Designing an antibody against a DUF167 domain-containing protein

A tyrosine, the only one in the target, sits at the end of a helix in this DUF167 domain-containing protein. To one side lie leucine-bearing strands and a glutamate, and to the other a loop rich in arginine and lysine. The structures and binding effects that follow may be plausible, but all are computed and none is measured.

The target: MSLDVLVKPGSKHPGLSEEDGMLVLRVRERAIEGAANEACIRALAAAYGVAPSAVALVRGARARRKHFAIRVREKTKGRS

The starting antibody Fv: VH: DVQLQESGPSLVKPSQTLSLTCSVTGDSVSVYKLSWIRKFPGNRLEYMGYVVFKDEKYYNPSLKSRISITRDTSKNQYYLDLNSVTTEDTATYYCANNGYEYWGQGTLVTVSA VL: DIVLTQSPATLSVTPGNSVSLSCRASQSVESNLHWYQQKSHESPRLLIKFASTRFSGIPSRFSGSGSGTDFTLSINSVETEDFGMYFCQQVDYLPPTFGGGTKLEIK

Co-folded model of the target and the binder:
Amino acid sequence: MSLDVLVKPGSKHPGLSEEDGMLVLRVRERAIEGAANEACIRALAAAYGVAPSAVALVRGARARRKHFAIRVREKTKGRS
Amino acid sequence: DVQLQESGPSLVKPSQTLSLTCSVTGDSVSVYKLSWIRKFPGNRLEYMGYVVFKDEKYYNPSLKSRISITRDTSKNQYYLDLNSVTTEDTATYYCANNGYEYWGQGTLVTVSA
Amino acid sequence: DIVLTQSPATLSVTPGNSVSLSCRASQSVESNLHWYQQKSHESPRLLIKFASTRFSGIPSRFSGSGSGTDFTLSINSVETEDFGMYFCQQVDYLPPTFGGGTKLEIK
């Protein structure tokens, strides 16, 4: 599963919201690569009910627009 | 912080559509993945499906031709439709959030002629 | 689908004693396994997430262990409020599946 997230740093009210069809993640951290990226992974893991290790930052490590992948496994593959 | 509540009819006739609503209230944090789970008589739990951000959906293959899960984000409401029900669909129906931390109280739906 | 087999089906215990409940998966689910308590006429209550992480507000007498296919829920010094049904759930593969449950009852 692929997600585009707009990160808004320095917020007093951290959280994940859906605004105009876009995921918006507000973090307390200022827009710094390490801490902000880690906060996003934890918030997305919580929001989707998966372990943090199932969430990967794919693109945008230094940008407000970040792209994440969430690992989803299915028993039945679409092959026959 | 977050409260979930199922609502809908408690009795449905065979061949009809079972329609339930899950209302989300409390904390301003939105529910991004809303799951429907049912519990049959005899304590068997079955995961039915979910809806997430961008209206991505998953339906259990055992229900795929009969189930529809939708949402209205302006109302913080989520909907379950299960068509062509039989007595085997008699169960207590739950909605649950994200990581399954919050569950509704459940609503018993009996399918009977 | 991944089958979760819980054992024993029923466990009778005197309050104050400790117990262990087993959940075995038909294939590895890594640590993606949750434990729930469900009492009569109540919704499921999340106890342990991701095999070993106690959910906020859950008493420390509850603990989880295991990974892969074999998982254990331990209850140290069972209290009268602990009697009821216990379910495991795997969340590694769609569809998520539940075990058949273990009934914890007073001896």
């Amino acid at each position: 599963m692929s997600l585009d997230v707009l990160v808004k740093p320095g917020s007093k009210h951290p959280g994940l919201s859906e605004e105009d069809g876009m995921l918006v993640l507000r973090v307390r951290e200022r827009a710094i690569e390490g801490a902000a990226n880690e906060a996003c992974i934890r918030a997305l893991a919580a929001a989707y009910g998966v372990a943090p290790s199932a969430v990967a930052l794919v693109r945008g490590a230094r940008a407000r627009r970040k792209h994440f992948a969430i690992r989803v496994r299915e028993k039945t593959k679409g092959r026959s | 912080d977050v409260q979930l509540q199922e609502s809908g009819p408690s009795l449905v006739k065979p061949s009809q559509t079972l329609s339930l609503t899950c209302s989300v209230t409390g904390d301003s944090v939105s529910v991004y993945k809303l799951s429907w789970i049912r519990k049959f008589p005899g304590n068997r739990l079955e995961y039915m499906g979910y809806v997430v951000f961008k209206d991505e959906k998953y339906y259990n293959p055992s229900l795929k031709s009969r189930i529809s899960i939708t949402r209205d984000t302006s109302k913080n409401q989520y909907y379950l439709d299960l068509n062509s029900v039989t007595t085997e669909d008699t169960a207590t129906y739950y909605c649950a959030n994200n990581g399954y931390e919050y569950w509704g109280q459940g609503t018993l739906v009996t399918v009977s002629a | 689908d991944i089958v979760l087999t819980q054992s024993p089906a029923t466990l009778s215990v005197t309050p104050g004693n400790s117990v262990s409940l087993s959940c075995r998966a038909s294939q590895s689910v890594e640590s993606n396994l949750h434990w729930y308590q469900q009492k009569s006429h109540e919704s499921p209550r999340l106890l342990i997430k991701f095999a070993s992480t106690r959910f906020s507000g859950i008493p420390s007498r509850f603990s989880g262990s295991g990974s892969g296919t074999d998982f254990t829920l331990s209850i140290n010094s069972v209290e009268t409020e602990d009697f009821g049904m216990y379910f495991c759930q795997q969340v590694d593969y769609l569809p998520p599946t539940f075990g058949g449950g273990t009934k914890l009852e007073i001896k």

Numbering runs sequentially along each chain. Antibody residues are called heavy or light, and all others belong to the target. At the start, the heavy chain faces Tyr48, the leucines and Glu18, while the light chain holds the basic loop. Each mutant is built on and compared with the reference, the best design so far.

What happens with heavy Lys33Arg/Leu34Ser/Val52Ile/Asn98Asp? The mutant ranks higher and becomes the reference. In CDR-H1, heavy Lys33 only grazed the helix end, whereas heavy Arg33 lies against Tyr48 and hydrogen-bonds to the backbones of Ala47 and Tyr48. Helix ends expose carbonyls to such donors, so this may be the useful change, though none is tested alone. Heavy Ile52 keeps the valine's contact with Tyr48, heavy Asp98 loosens the contact with Ala47, and heavy 34 stays off the target. Nearby, heavy Val31 gains Leu16, Ser17 and Glu18, while heavy Tyr32 loses Leu16 and Leu23.

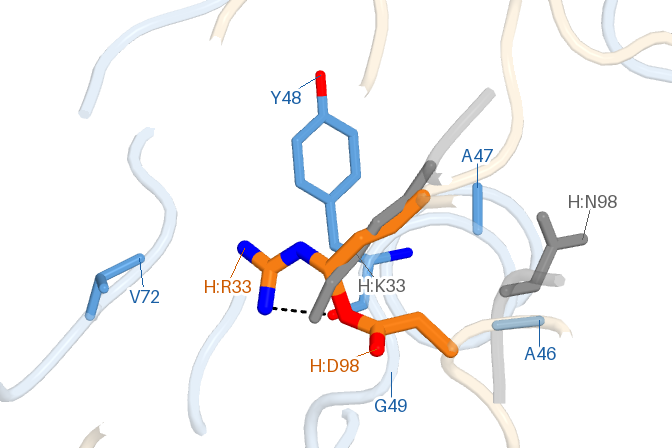
Heavy Asn98Asp/Lys33Arg beside Ala47, Tyr48 and Gly49, with old side chains gray, new ones orange and target residues blue. In every panel, a dashed line is a polar contact in that particular model; the text counts only contacts that most of the models share.

How does heavy Phe53Asn with light Leu94Ile fare? It is predicted to bind far worse, and no reliable complex emerges. Heavy Phe53, in CDR-H2, covered Glu18, Gly21, Met22 and Leu23, a largely nonpolar surface that a small amide probably suits poorly. Light Leu94, in CDR-L3, touched Val72 and Glu74 and paired its backbone with Arg73 and Lys75. Either change could be responsible.

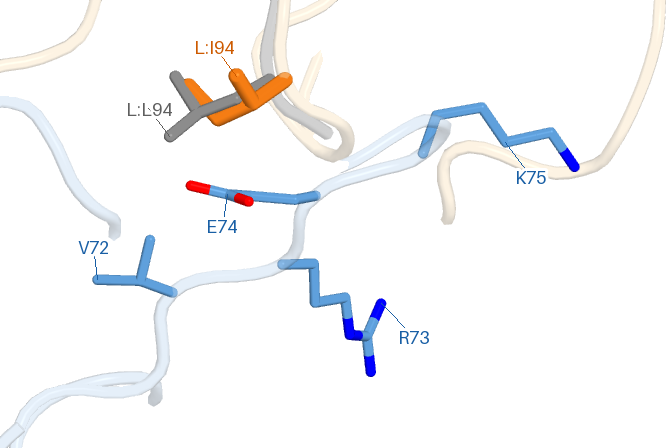
Light Leu94Ile, laid onto the reference pose, beside target residues Val72 to Lys75.

And heavy Tyr58Ile/Asp98Asn with light Tyr93Gly/Leu94Lys? Predicted affinity decreases sharply, leaving the pose uncertain. Heavy Tyr58 rested on Glu74 and light Tyr93 on Arg73 and Lys75, so two rings leave the basic loop, and light Lys94 brings another positive charge to it. Those are plausible costs, but they cannot be separated from each other or from the reversal at heavy 98.

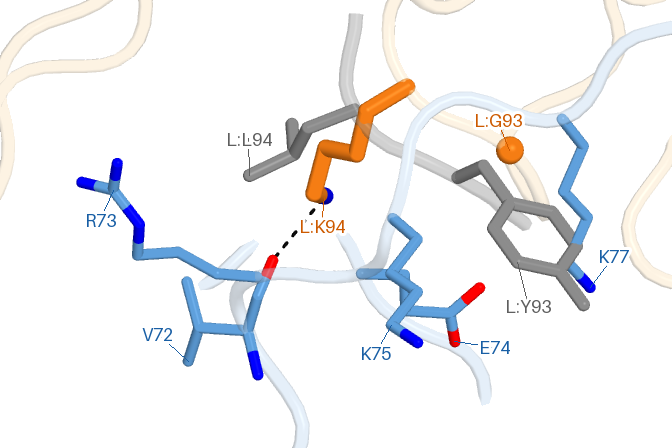
Light Leu94Lys/Tyr93Gly with Val72, Arg73, Glu74, Lys75 and Lys77.

What does heavy Tyr32Asp do alone? It underperforms badly in silico and finds no dependable pose. The tyrosine lay against Ala47. A carboxylate there would probably shed water without gaining a partner, and the negative end of a helix is an unwelcoming place for it.

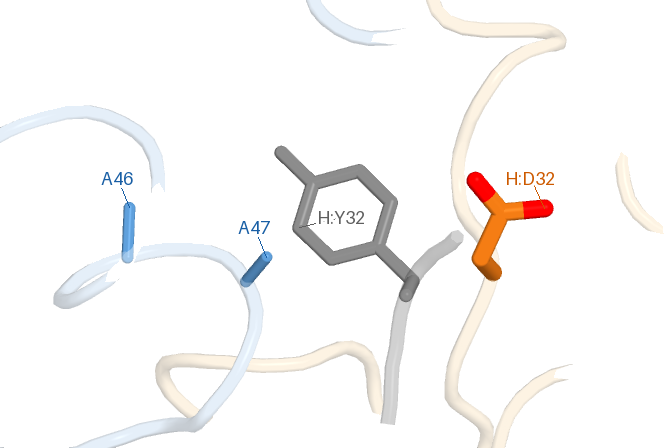
Heavy Tyr32Asp, laid onto the reference pose, near Ala46 and Ala47.

Where does heavy Ser34Leu/Ile52Val/Phe53Tyr/Asp98Asn rank? Far lower, with no trustworthy placement on the target. Three mutations restore starting residues, and the fourth adds a hydroxyl to the ring that covered Met22 and Leu23. The hydroxyl may fit poorly, but the reversals could matter too.

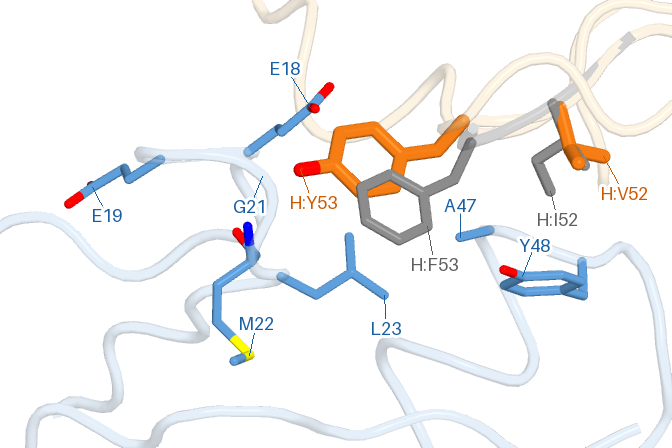
Heavy Phe53Tyr/Ile52Val, laid onto the reference pose, near Glu18, Met22, Leu23 and Tyr48.

What comes of heavy Lys54Phe? The predicted effect is positive, and this mutant is the new reference. The lysine, in CDR-H2, merely brushed Gly21. The phenylalanine spreads over Glu18, Gly21, Met22 and Leu23, and its backbone hydrogen-bonds to Glu18. Its neighbour, heavy Phe53, gives up Met22 and reaches Tyr48. The likely benefit is that two rings now share a nonpolar surface that one covered only partly.

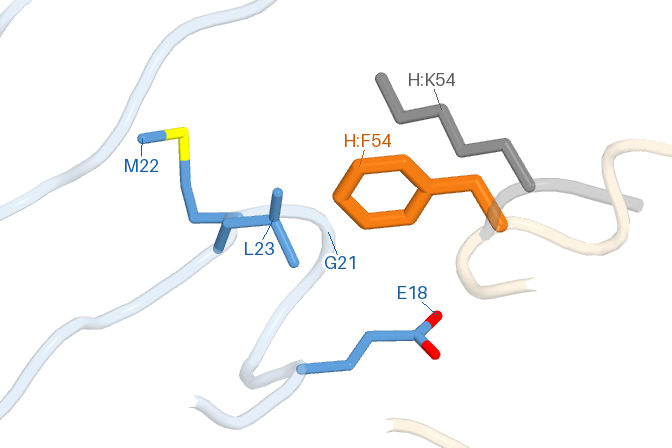
Heavy Lys54Phe with Glu18, Gly21, Met22 and Leu23.

How about heavy Ser30Thr/Glu101Phe? It outperforms the reference by a wide margin in silico and takes its place. Yet heavy Thr30 loses the serine's faint touch on Glu18, and heavy 101, in CDR-H3, has no steady target contact before or after. The new contacts lie elsewhere: heavy Tyr32 regains Leu16, and heavy Tyr100 meets Ala46. The loops may settle differently, but the contacts do not explain so large a gain or say which mutation supplies it.

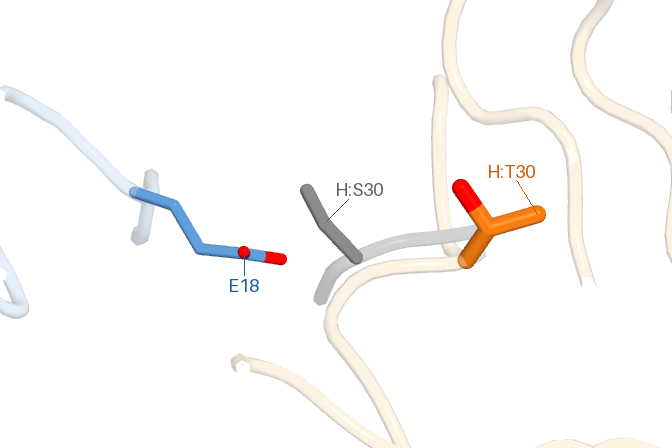
Heavy Ser30Thr near Glu18.

What follows from heavy Tyr32Gln/Phe53Leu/Asp98Leu with light Asp92Tyr? The mutant ranks much lower and cannot be placed with confidence. Heavy Tyr32 covered Leu16, Ala46 and Ala47, and heavy Phe53 lay among Leu3, Glu18, Leu23 and Tyr48, while heavy Asp98 only skimmed Gly49. Light Asp92 formed a salt bridge with Arg73, which tyrosine cannot replace. With two rings and a charge pair removed together, no single cause stands out.

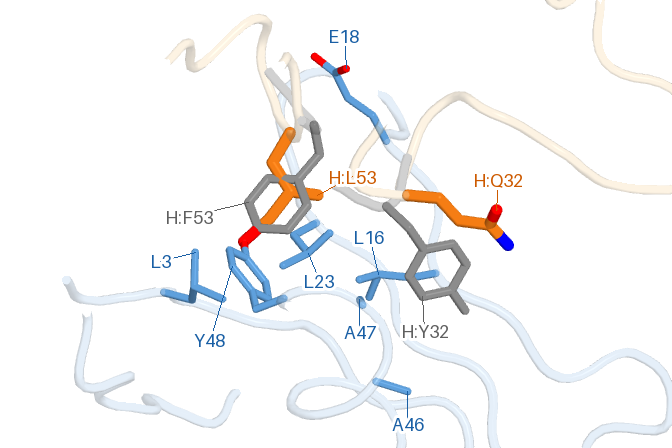
Heavy Phe53Leu/Tyr32Gln with Leu3, Leu16, Leu23, Ala47 and Tyr48.

What is the effect of heavy Phe54Ser? Strongly negative in the prediction, with no settled pose. Serine still has the backbone that bonded to Glu18, but it is probably too short to cover Gly21, Met22 and Leu23.

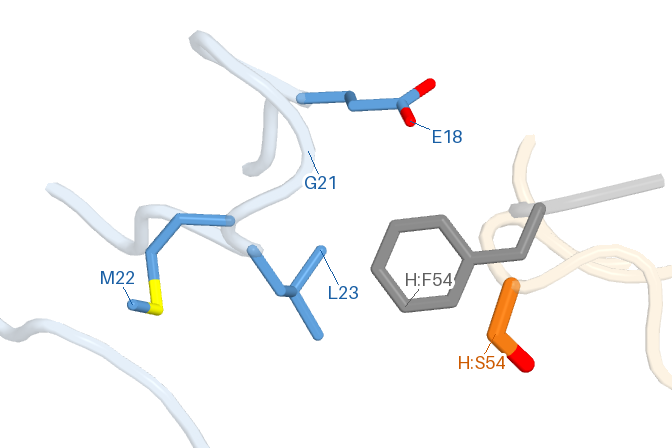
Heavy Phe54Ser with Glu18, Gly21, Met22 and Leu23.

How does heavy Ile52Pro/Tyr58Lys/Tyr100Ile with light Asp92Ser compare? It is predicted to bind much worse, and its position on the target is unresolved. The original residues touched Tyr48, Glu74, Ala46 and Arg73, respectively. Proline may distort CDR-H2, and serine lacks the charge for a salt bridge, but four simultaneous changes leave the blame undivided.

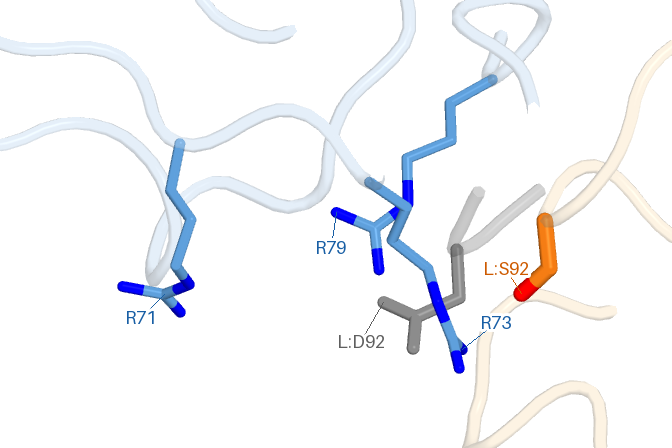
Light Asp92Ser near the target's Arg71, Arg73 and Arg79.

What about heavy Phe53Leu by itself? Predicted affinity decreases steeply. Leucine keeps Leu23 and Tyr48 but no longer reaches Leu3 or Glu18. Heavy Tyr32 also loses Leu16, although heavy Val31 picks up Ser17. Being hydrophobic is apparently not enough here, and the breadth of the ring seems to matter.

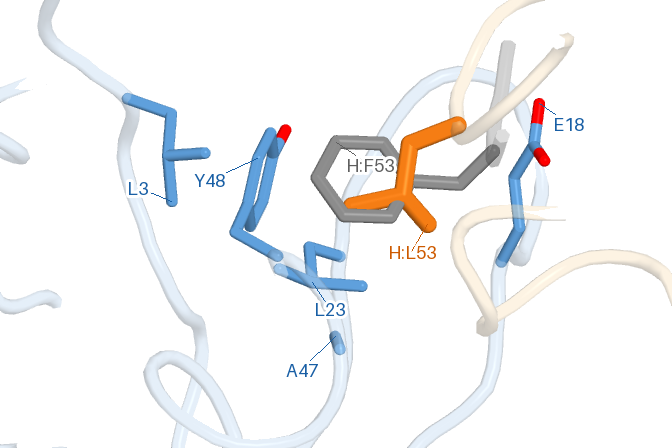
Heavy Phe53Leu among Leu3, Glu18, Leu23, Ala47 and Tyr48.

And heavy Phe54Ile? This mutant ranks far below the reference and yields no convincing complex. Isoleucine is nonpolar, but it is shorter and branches next to the backbone, so it presumably cannot lie across Gly21, Met22 and Leu23 as the flat ring does.

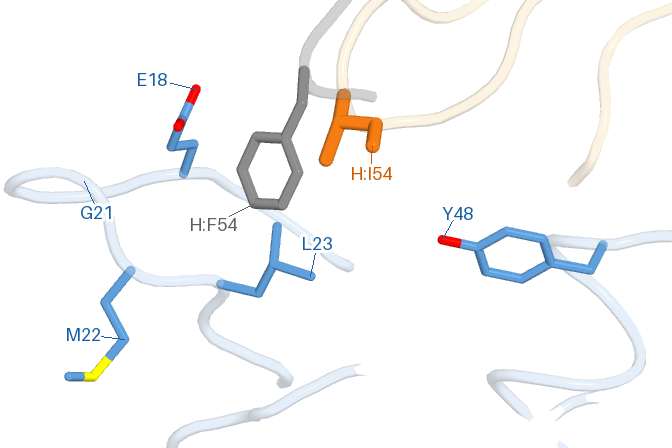
Heavy Phe54Ile near Glu18, Gly21, Met22, Leu23 and Tyr48.

What does heavy Phe54Arg bring? It underperforms in silico, though less severely than serine or isoleucine. The backbone bond to Glu18 survives, and a hydrogen bond to the Gly21 backbone appears, but the ring's packing is gone. A long side chain seems able to preserve the pose, as the original lysine did, without making up for the lost nonpolar cover.

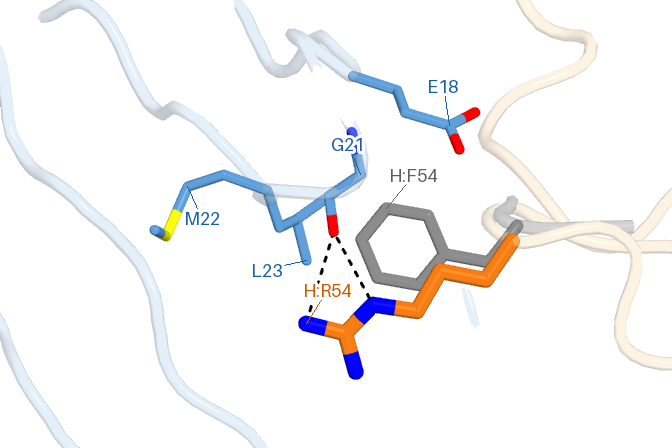
Heavy Phe54Arg with Glu18, Gly21, Met22 and Leu23.

Where does heavy Tyr32Val land? It ranks about level, and the reference stays. Valine keeps Ala47 while letting go of Leu16 and Ala46, so those extra contacts appear dispensable. This suggests that the earlier aspartate suffered more from its charge than from the missing ring.

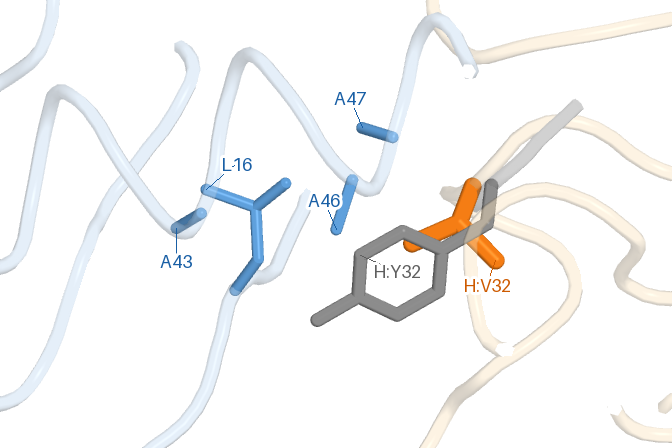
Heavy Tyr32Val near Leu16, Ala43, Ala46 and Ala47.

How does heavy Phe54Asn turn out? The predicted effect is heavily negative, and no pose is well supported. Like serine, asparagine is short and polar, and it probably leaves the surface around Met22 and Leu23 uncovered.

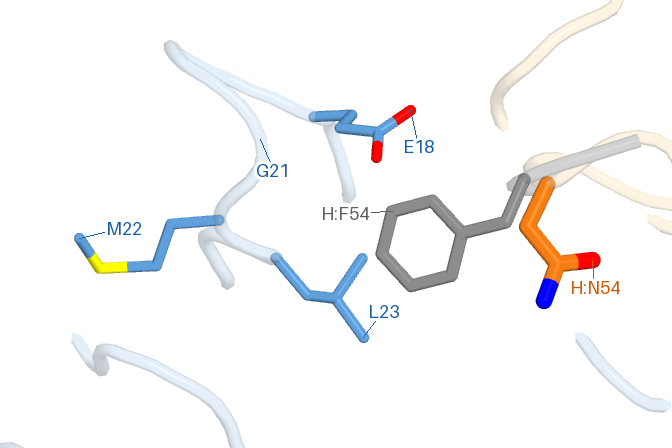
Heavy Phe54Asn with Glu18, Gly21, Met22 and Leu23.

What happens with heavy Phe53Tyr on its own? It is predicted to bind far worse. Yet tyrosine keeps Leu3, Glu18, Leu23 and Tyr48, adds Leu16 and hydrogen-bonds to Tyr48, so the contacts do not account for the loss. Perhaps burying a hydroxyl among leucines costs more than the bond repays.

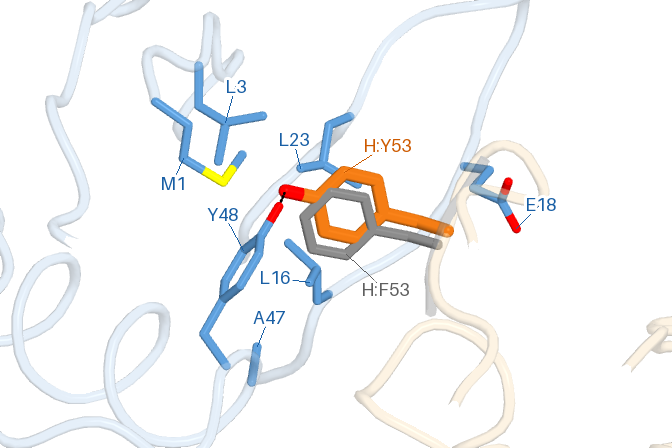
Heavy Phe53Tyr among Leu3, Leu16, Glu18, Leu23 and Tyr48.

The best design overall carries heavy Ser30Thr/Lys33Arg/Leu34Ser/Val52Ile/Lys54Phe/Asn98Asp/Glu101Phe, with the light chain unchanged. It ranks far higher than the start, and its interface is predicted with confidence.

Its sequence: VH: DVQLQESGPSLVKPSQTLSLTCSVTGDSVTVYRSSWIRKFPGNRLEYMGYVIFFDEKYYNPSLKSRISITRDTSKNQYYLDLNSVTTEDTATYYCANDGYFYWGQGTLVTVSA VL: DIVLTQSPATLSVTPGNSVSLSCRASQSVESNLHWYQQKSHESPRLLIKFASTRFSGIPSRFSGSGSGTDFTLSINSVETEDFGMYFCQQVDYLPPTFGGGTKLEIK

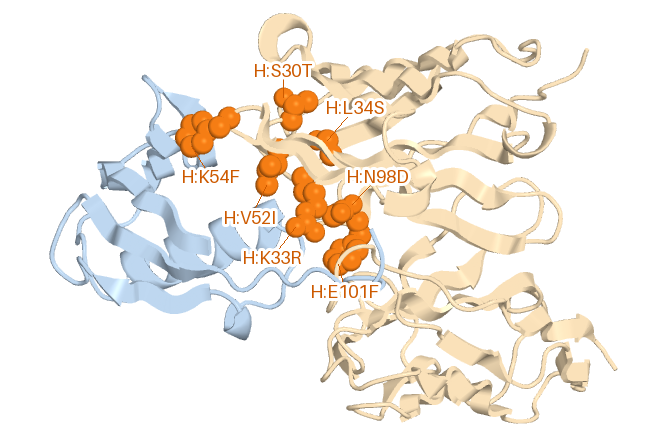
The whole final complex, with the target pale blue, the antibody pale orange and side chains that differ from the start as orange spheres.

So what does this target want? Above all, the predictions favor phenylalanines at heavy 53 and 54, one among Leu3, Leu23 and Tyr48, the other across Glu18, Gly21, Met22 and Leu23. At the helix end they accept tyrosine or valine at heavy 32. They also favor a design with heavy Arg33 bonding to the target backbone and heavy Ile52 against Tyr48, plus heavy Thr30 and Phe101 away from direct contact, though these are supported only in groups.

Along the basic loop, the favored design pairs light Glu30 with the target's Arg71 and Arg73, light Asp92 with Arg73, and light Asp1 with Lys77. Light Tyr93 and heavy Tyr58 lie against that loop, and light Leu94 pairs with its backbone. On the strand side, heavy Arg71 forms a salt bridge with Glu18. None of these positions is tested singly.

The predictions argue against aspartate at heavy 32, leucine or tyrosine at heavy 53, and short, branched or charged replacements for the ring at heavy 54, even when a replacement offers a new hydrogen bond.